Client: The target is a DUF4313 domain-containing protein from Myroides.

Its sequence: MPMKKKLRTLRVDNSEYLYSIGGTYIADTEESIFIMRIFVDKYSKYALFVHFRVLDDYYVGNPLNHGVLLYNTALEKEIVVNLNRPLFIRLALDYGLEQGWRPTKERLELDGLDLLVQHGYQIDKLLKKTYSK

The starting minibinder, 93 residues long: QSLLSLDEYKAMYEDFYEIYKKKKEEAGDNPEAKAKVDRLKMLLDFFGAYLFEVEEEEEESSSSSSSEEEEEIEEELEELNYIRNKFESILNQ

This is the structural model for those sequences.
Amino acid sequence: MPMKKKLRTLRVDNSEYLYSIGGTYIADTEESIFIMRIFVDKYSKYALFVHFRVLDDYYVGNPLNHGVLLYNTALEKEIVVNLNRPLFIRLALDYGLEQGWRPTKERLELDGLDLLVQHGYQIDKLLKKTYSK
Amino acid sequence: QSLLSLDEYKAMYEDFYEIYKKKKEEAGDNPEAKAKVDRLKMLLDFFGAYLFEVEEEEEESSSSSSSEEEEEIEEELEELNYIRNKFESILNQ
């Protein structure tokens, strides 16, 4: 049985969006990228992309795809962050619109770690340490 | 304490959004007021996101009923109530 395409619908303020998720692995740095793609039907070339580039875990892969406990200063508690949950897709849509994304006029690419930080998440354990080499 | 219906939380979101807009206009360039408004905005974003998640889960569960799915929806409604309480607390400061 072929894998189902992860294309789902978002309804916000009488507008309807489609989204899919994807990812890639960067062997050179042992990092992985979780990618959210959000667009309006018939305007997929103007999609919003939110990229979450993090340190890959050898056993579970991208922690944000598997589920990782992060402290959130706005909610004053730890939250399991699994970017497959609809709530994070909705946060990404809201973030893109606030950053000026025009769904029928322009493609926009945003840093998903900036999204997490601006929504109060502490992300230190997702980051690769800075190296001088 | 007691959970509201999804429709009641949706109406509450609309009310909170209007309150946020008024507070944003009132804050102007005052740093303390802007910080409070920024906090309200983060809470409102989470409120809307959890509402969306509950709506998605209710649509999925309508075709099959399971106690585990009902527990997940209840946990998310509890989260909405938690966020509501934090939003209201900031308004009373």
């Amino acid at each position: 049985m072929p894998m189902k395409k992860k294309l789902r619908t978002l309804r916000v303020d009488n507008s309807e969006y489609l989204y899919s998720i994807g990812g890639t692995y960067i062997a050179d740095t042992e990092e992985s990228i979780f990618i959210m793609r959000i667009f309006v039907d018939k305007y997929s070339k103007y999609a919003l992309f939110v990229h979450f580039r993090v340190l890959d875990d050898y056993y579970v892969g991208n922690p944000l795809n598997h589920g990782v406990l992060l402290y959130n200063t706005a909610l004053e508690k730890e939250i399991v962050v699994n970017l497959n949950r609809p709530l994070f897709i909705r946060l990404a849509l809201d973030y893109g619109l606030e950053q000026g994304w025009r769904p029928t006029k322009e493609r926009l690419e945003l840093d998903g770690l900036d999204l997490l930080v601006q929504h109060g998440y502490q992300i230190d354990k997702l980051l690769k340490k800075t190296y001088s080499k | 304490q007691s959970l509201l219906s999804l429709d009641e939380y949706k109406a509450m979101y609309e009310d909170f959004y209007e309150i946020y807009k008024k507070k944003k206009e009132e804050a102007g360039d005052n740093p303390e007021a802007k910080a409070k408004v920024d906090r309200l905005k983060m809470l409102l974003d989470f409120f809307g996101a959890y509402l969306f998640e509950v709506e998605e889960e209710e649509e999925e569960s309508s075709s099959s009923s399971s106690s585990e799915e009902e527990e997940e929806i209840e946990e998310e409604l509890e989260e909405l109530n938690y966020i509501r309480n934090k939003f209201e607390s900031i308004l009373n400061q």

What is the site like?

Consultant: The target offers a hydrophobic patch around A74, L75, P86, L87 and L91, bordered by E76, K77, R85, R90 and H119. The binder meets it with helices 2 and 3. Every structure and binding outcome here is computed, not measured.

Client: What does Y13T+K86F do to the starting design?

Consultant: Predicted affinity decreases sharply. K86, in helix 3, lies against target L75 and forms a salt bridge with target E76, which phenylalanine cannot do. Y13, in helix 1, has no steady target contact. The variant has no reliable pose, so the two effects cannot be separated. The start remains the incumbent, the best design so far, on which each variant is built.

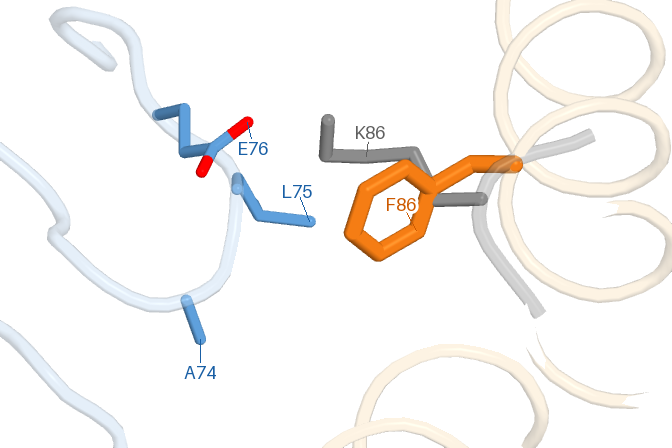
K86F laid onto the earlier pose, with the old side chain gray, the new one orange and target A74, L75 and E76 blue. Each close-up shows one of several predicted models, with close polar atoms joined by dashes; the text follows the consensus of the predictions, so the two can differ.

Client: What about F46I+A49L, in helix 2?

Consultant: It underperforms badly in silico. F46 reaches target N72, L75, L91, H119 and Y121, whereas the smaller isoleucine keeps only L75. L49 retains alanine's neighbors, target L87, R90 and L91, but binder E53 loses its hydrogen bond to the L87 backbone. Lost aromatic coverage and crowding at 49 could both contribute.

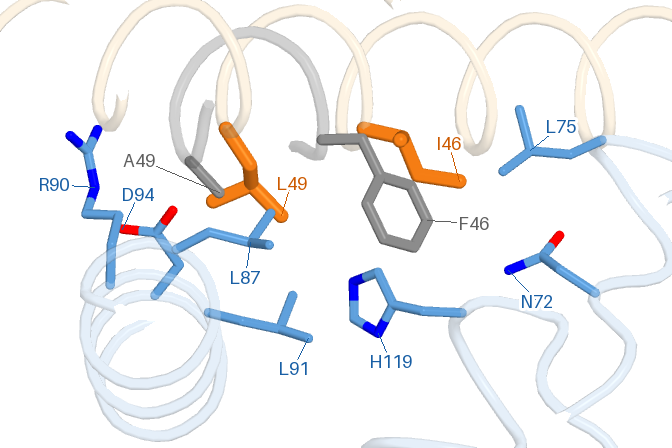
F46I+A49L among target L75, L87, R90, L91 and H119.

Client: And E56V, further along that helix?

Consultant: Predicted affinity increases, and this variant becomes the incumbent. Both side chains touch target P86, so the contacts show no clear cause. An uncharged residue may simply suit the nonpolar proline ring better.

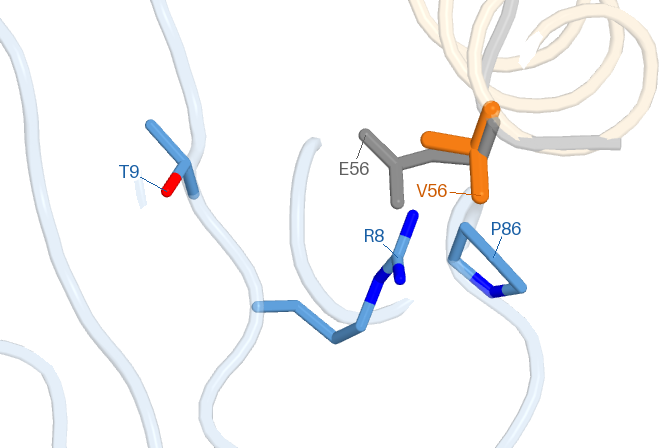
E56V beside target R8, T9 and P86.

Client: How does A49L fare alone?

Consultant: It is predicted to weaken binding. Leucine still meets target L87, R90 and L91, but binder F46 loses target L91, and binder K41 loses its salt bridge to target E98. The extra bulk probably disturbs a close fit.

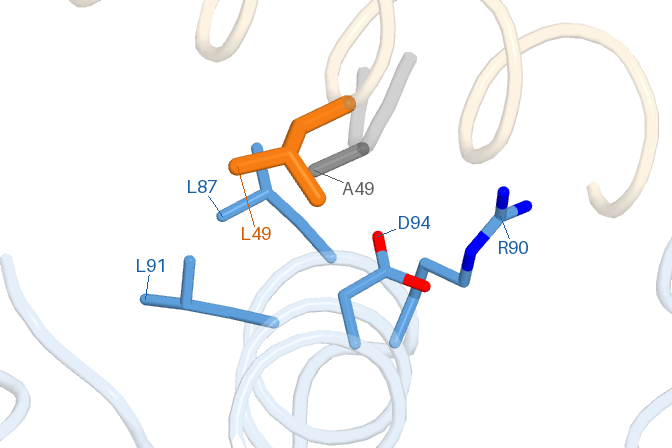
A49L with target L87, R90, L91 and D94.

Client: Next door, what about G48F?

Consultant: Predicted affinity is much lower. Glycine only grazes target R90, while phenylalanine rests against it. Meanwhile binder A49 loses R90 and binder K86 loses target L75, suggesting that the ring makes its contact at the expense of existing ones.

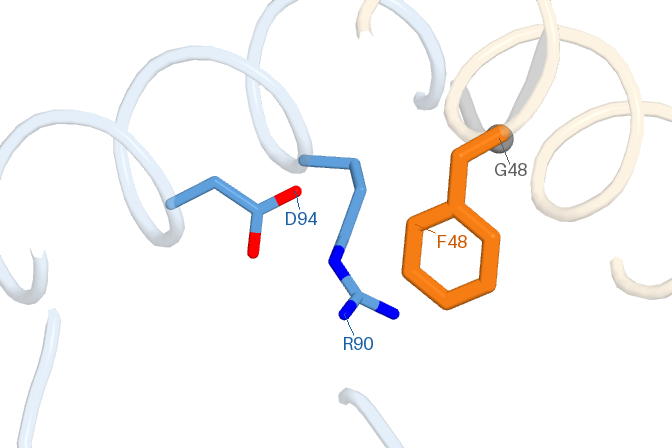
G48F near target R90 and D94.

Client: What happens with Y13K+E53Q+Y82D+K86W?

Consultant: Predicted affinity decreases steeply, and no dependable pose emerges. In the incumbent, E53 pairs with target R85, K86 pairs with target E76, Y82 hydrogen-bonds to the target L75 backbone, and Y13 just brushes target R90. Removing those charge pairs is a plausible cost, but no single substitution can be blamed.

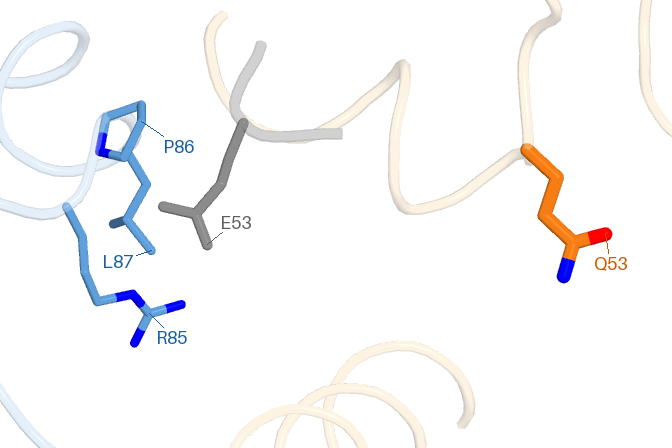
E53Q laid onto the earlier pose, beside target R85, P86 and L87.

Client: And A49G?

Consultant: It underperforms in silico. Alanine's methyl group nestles among target L87, R90 and L91, while glycine hardly reaches L87 and R90 and loses L91. Glycine also favors helices less. Taken with A49L, this suggests a space sized for a methyl group.

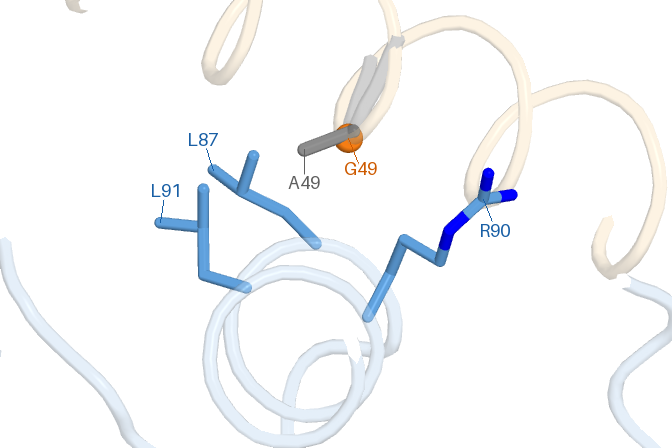
A49G facing target L87, R90 and L91.

Client: What about E79D+K86R, in helix 3?

Consultant: The pair is predicted to weaken binding greatly. E79 and K86 form salt bridges with target K77 and E76, respectively. Both charges are preserved, so side-chain length or shape may matter, but there is no trustworthy pose to confirm that.

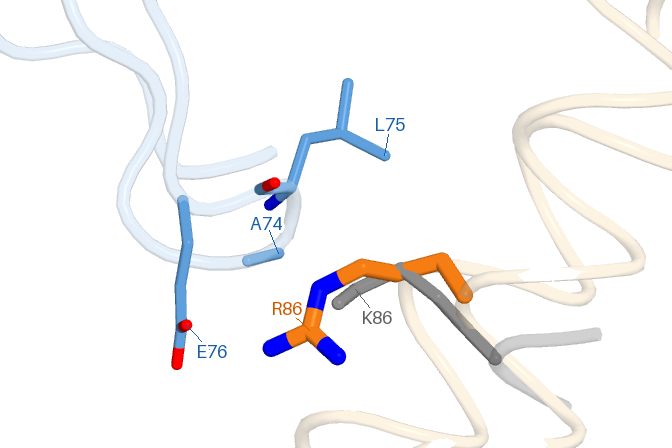
K86R beside target A74, L75 and E76.

Client: How does V56Q compare?

Consultant: Predicted affinity is essentially unchanged, so V56 stays. Glutamine touches target P86 as valine does, and binder M42 gains target H119. The earlier benefit at 56 may therefore come from removing glutamate's charge more than from adding hydrophobicity.

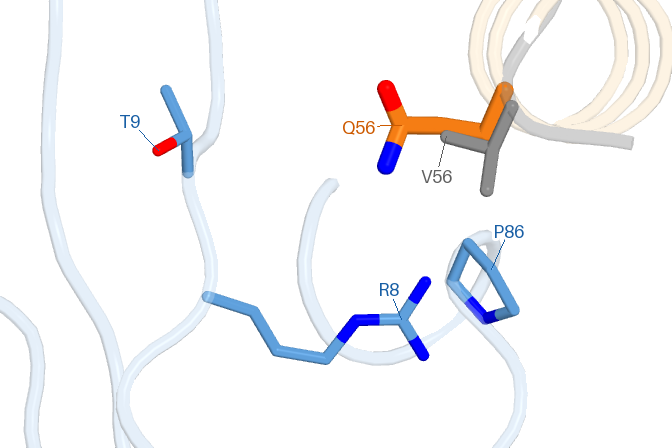
V56Q near target R8, T9 and P86.

Client: And M42I+D45T+F46I+Y82E?

Consultant: It outperforms the incumbent in silico, and all four substitutions carry forward. I42 keeps target A74 and adds H119. T45 trades aspartate's hydrogen bond to H119 for packing and removes a negative charge near target E98. E82 gives up tyrosine's hydrogen bond to the target L75 backbone but forms a salt bridge with K77. I46 makes only faint contacts where phenylalanine made broad ones, while binder L43 gains target A74 and L75. Better charge matching may offset the lost ring, though the credit belongs to the set.

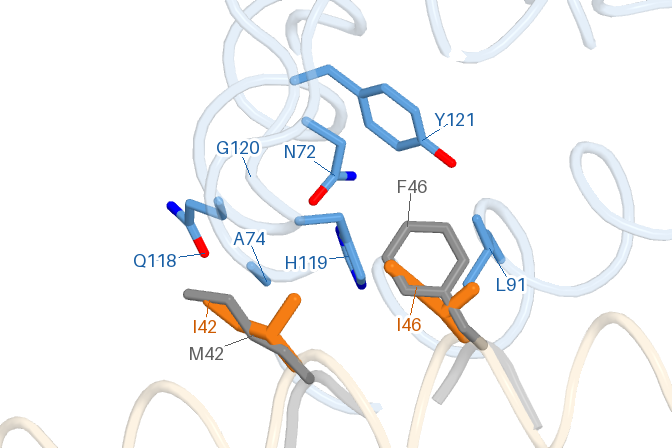
F46I+M42I among target N72, A74, L91, H119 and Y121.

Client: What does K41R+I46L+A49E+E82V do?

Consultant: Predicted affinity is far lower. The salt bridges from K41 to target E98 and from E82 to target K77 disappear, although R41 hydrogen-bonds to the target Q118 backbone and L46 reaches target I79. E49 puts a carboxylate against target L87 and L91. That mismatch and the lost bridges are likely costs.

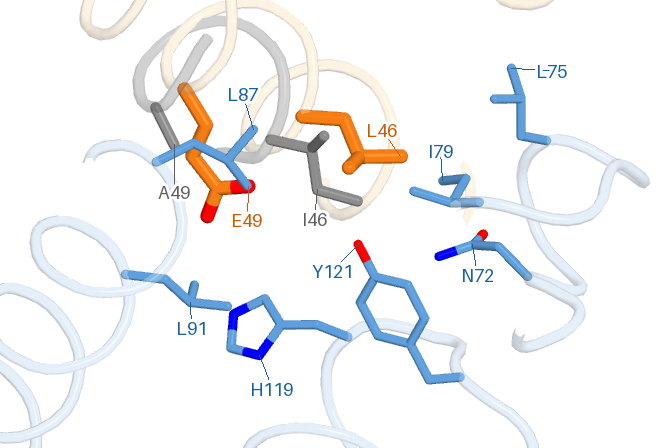
A49E+I46L with target L75, I79, L87 and L91.

Client: And F52Y+E82Q?

Consultant: It performs about the same in silico, and the incumbent stands. In helix 2, Y52 covers target L10, P86 and R90 just as phenylalanine does. Q82 replaces the salt bridge to target K77 with a hydrogen bond. Both positions keep their partners, which may explain the tolerance.

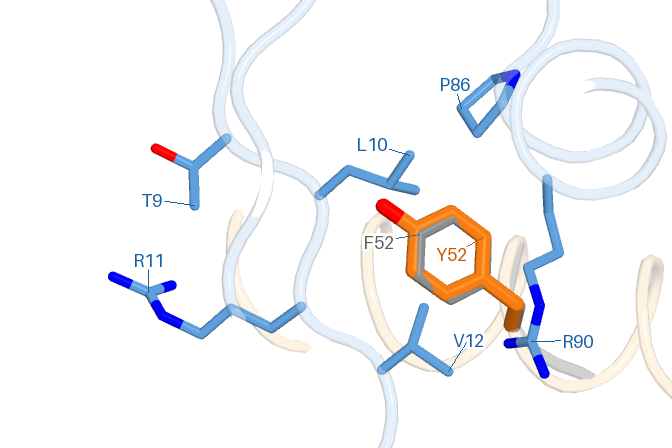
F52Y beside target L10, P86 and R90.

Client: What about A49L+K86V?

Consultant: Predicted affinity decreases. L49 adds target R90 to alanine's contacts with L87 and L91, but leucine here is already unfavorable alone. V86 loses the salt bridge to target E76 and only skims A74. Either substitution could contribute.

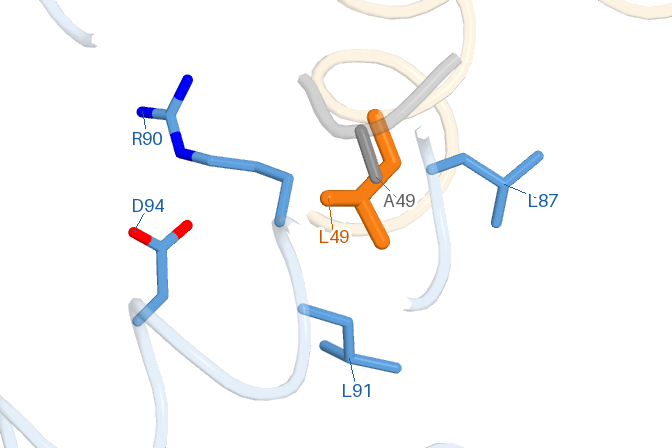
A49L among target L87, R90, L91 and D94.

Client: And K86T by itself?

Consultant: It is predicted to weaken binding severely. Threonine touches target L75 but cannot form the salt bridge with target E76. The pose shifts, with binder A49 losing target L87 and binder F52 losing target L10 and P86. The lysine appears to help hold the whole binder in position.

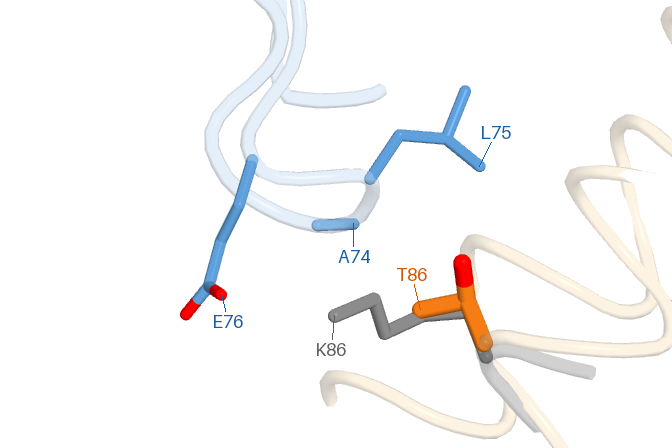
K86T near target A74, L75 and E76.

Client: How about A49V+E76F+E82K+K86L, where E76 is the binder's own?

Consultant: It underperforms by a wide margin in silico, without a credible pose. Binder E76, in helix 3, scarcely meets target R85 beforehand. Judging from the incumbent, K82 would face the like-charged target K77, L86 could not pair with target E76, and V49 might crowd target L87 and L91. Their separate effects are unknown.

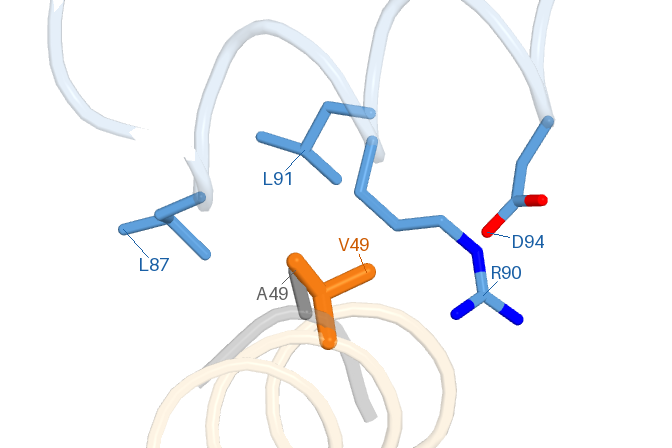
A49V with target L87, R90, L91 and D94.

Client: What does T45V+F52L give?

Consultant: Predicted affinity decreases substantially. V45 keeps threonine's contact with target H119, while L52 holds target L10 and R90 but loses P86. Since tyrosine is tolerated at 52, an aromatic ring against that proline may matter, although losing threonine's hydroxyl could also count.

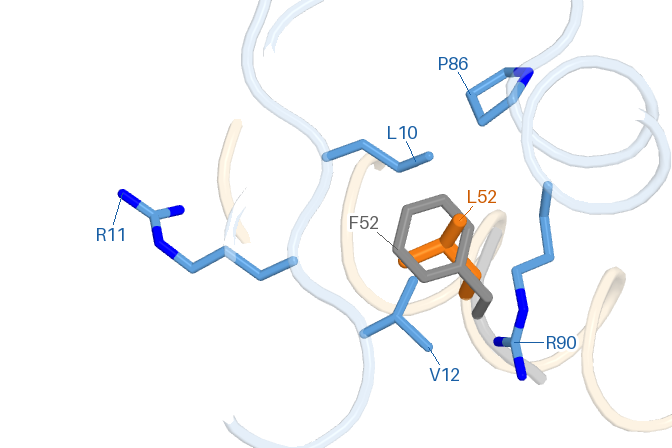
F52L beside target L10, P86 and R90.

Client: And Y17E+L43I?

Consultant: This pair is predicted to strengthen binding, and both substitutions join the incumbent. Position 17, in helix 1, has no steady target contact either way. I43, in helix 2, meets target A74 and L75 as leucine does. Binder I46 now settles against target L75 and binder K86 against target E76, while the bridge from binder K41 to target E98 goes. A snugger fit there is possible, but the contacts do not single out either substitution.

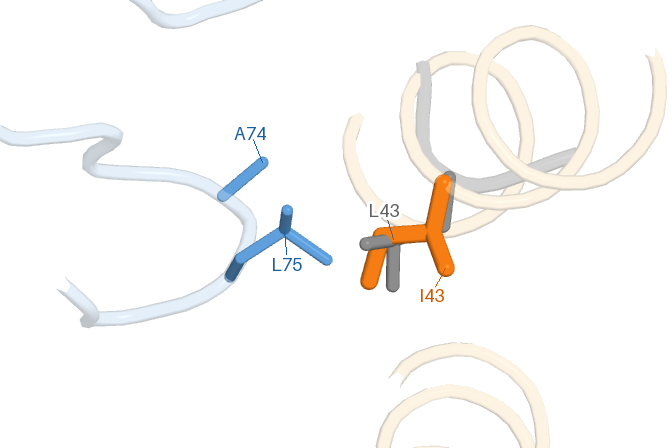
L43I against target A74 and L75.

Client: What about E79Y?

Consultant: Predicted affinity is much lower. In the incumbent, E79 forms a salt bridge with target R85, whereas tyrosine merely brushes target K77. Binder K41 and E53 regain polar contacts, apparently too little to replace an acid beside these basic residues.

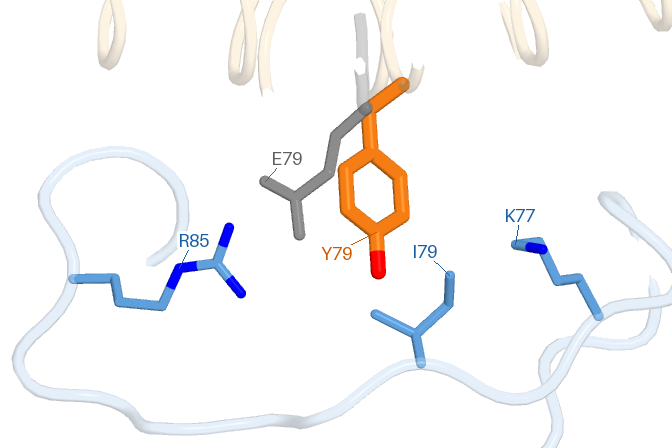
E79Y near target K77, I79 and R85.

Client: Which design is best overall?

Consultant: The one carrying Y17E+M42I+L43I+D45T+F46I+E56V+Y82E. Its predicted affinity is far higher than the start's, and its interface is modeled with confidence.

Its sequence: QSLLSLDEYKAMYEDFEEIYKKKKEEAGDNPEAKAKVDRLKIILTIFGAYLFEVEVEEEESSSSSSSEEEEEIEEELEELNEIRNKFESILNQ

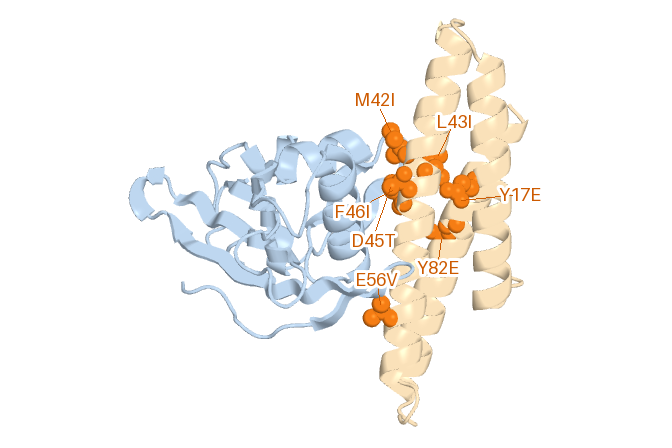
The final complex, with the target pale blue, the binder pale orange and side chains that differ from the start as orange spheres.

Client: So what does this target want from a binder?

Consultant: The predictions favor a largely nonpolar face on helix 2. Isoleucines at 42, 43 and 46 and threonine at 45 cover target A74, L75 and H119, though these arrive only in combinations. Alanine suits 49, against target L87, R90 and L91, and an aromatic ring suits 52, over target L10 and P86. Position 56 does better uncharged. Binder Y50 and I83 add contacts with target L87 and L75 but are never varied.

Around that face, the predictions favor complementary charges: binder R39 and K86 with target E76, binder E53 and E79 with target R85, and glutamate or glutamine at 82 with target K77. Among these, single substitutions make the clearest case for K86 and E79. The predictions argue against a bulky ring at 48, enlarging or removing the methyl group at 49, giving up the salt bridges at 79 and 86, and assuming that any side chain of the same charge will serve there.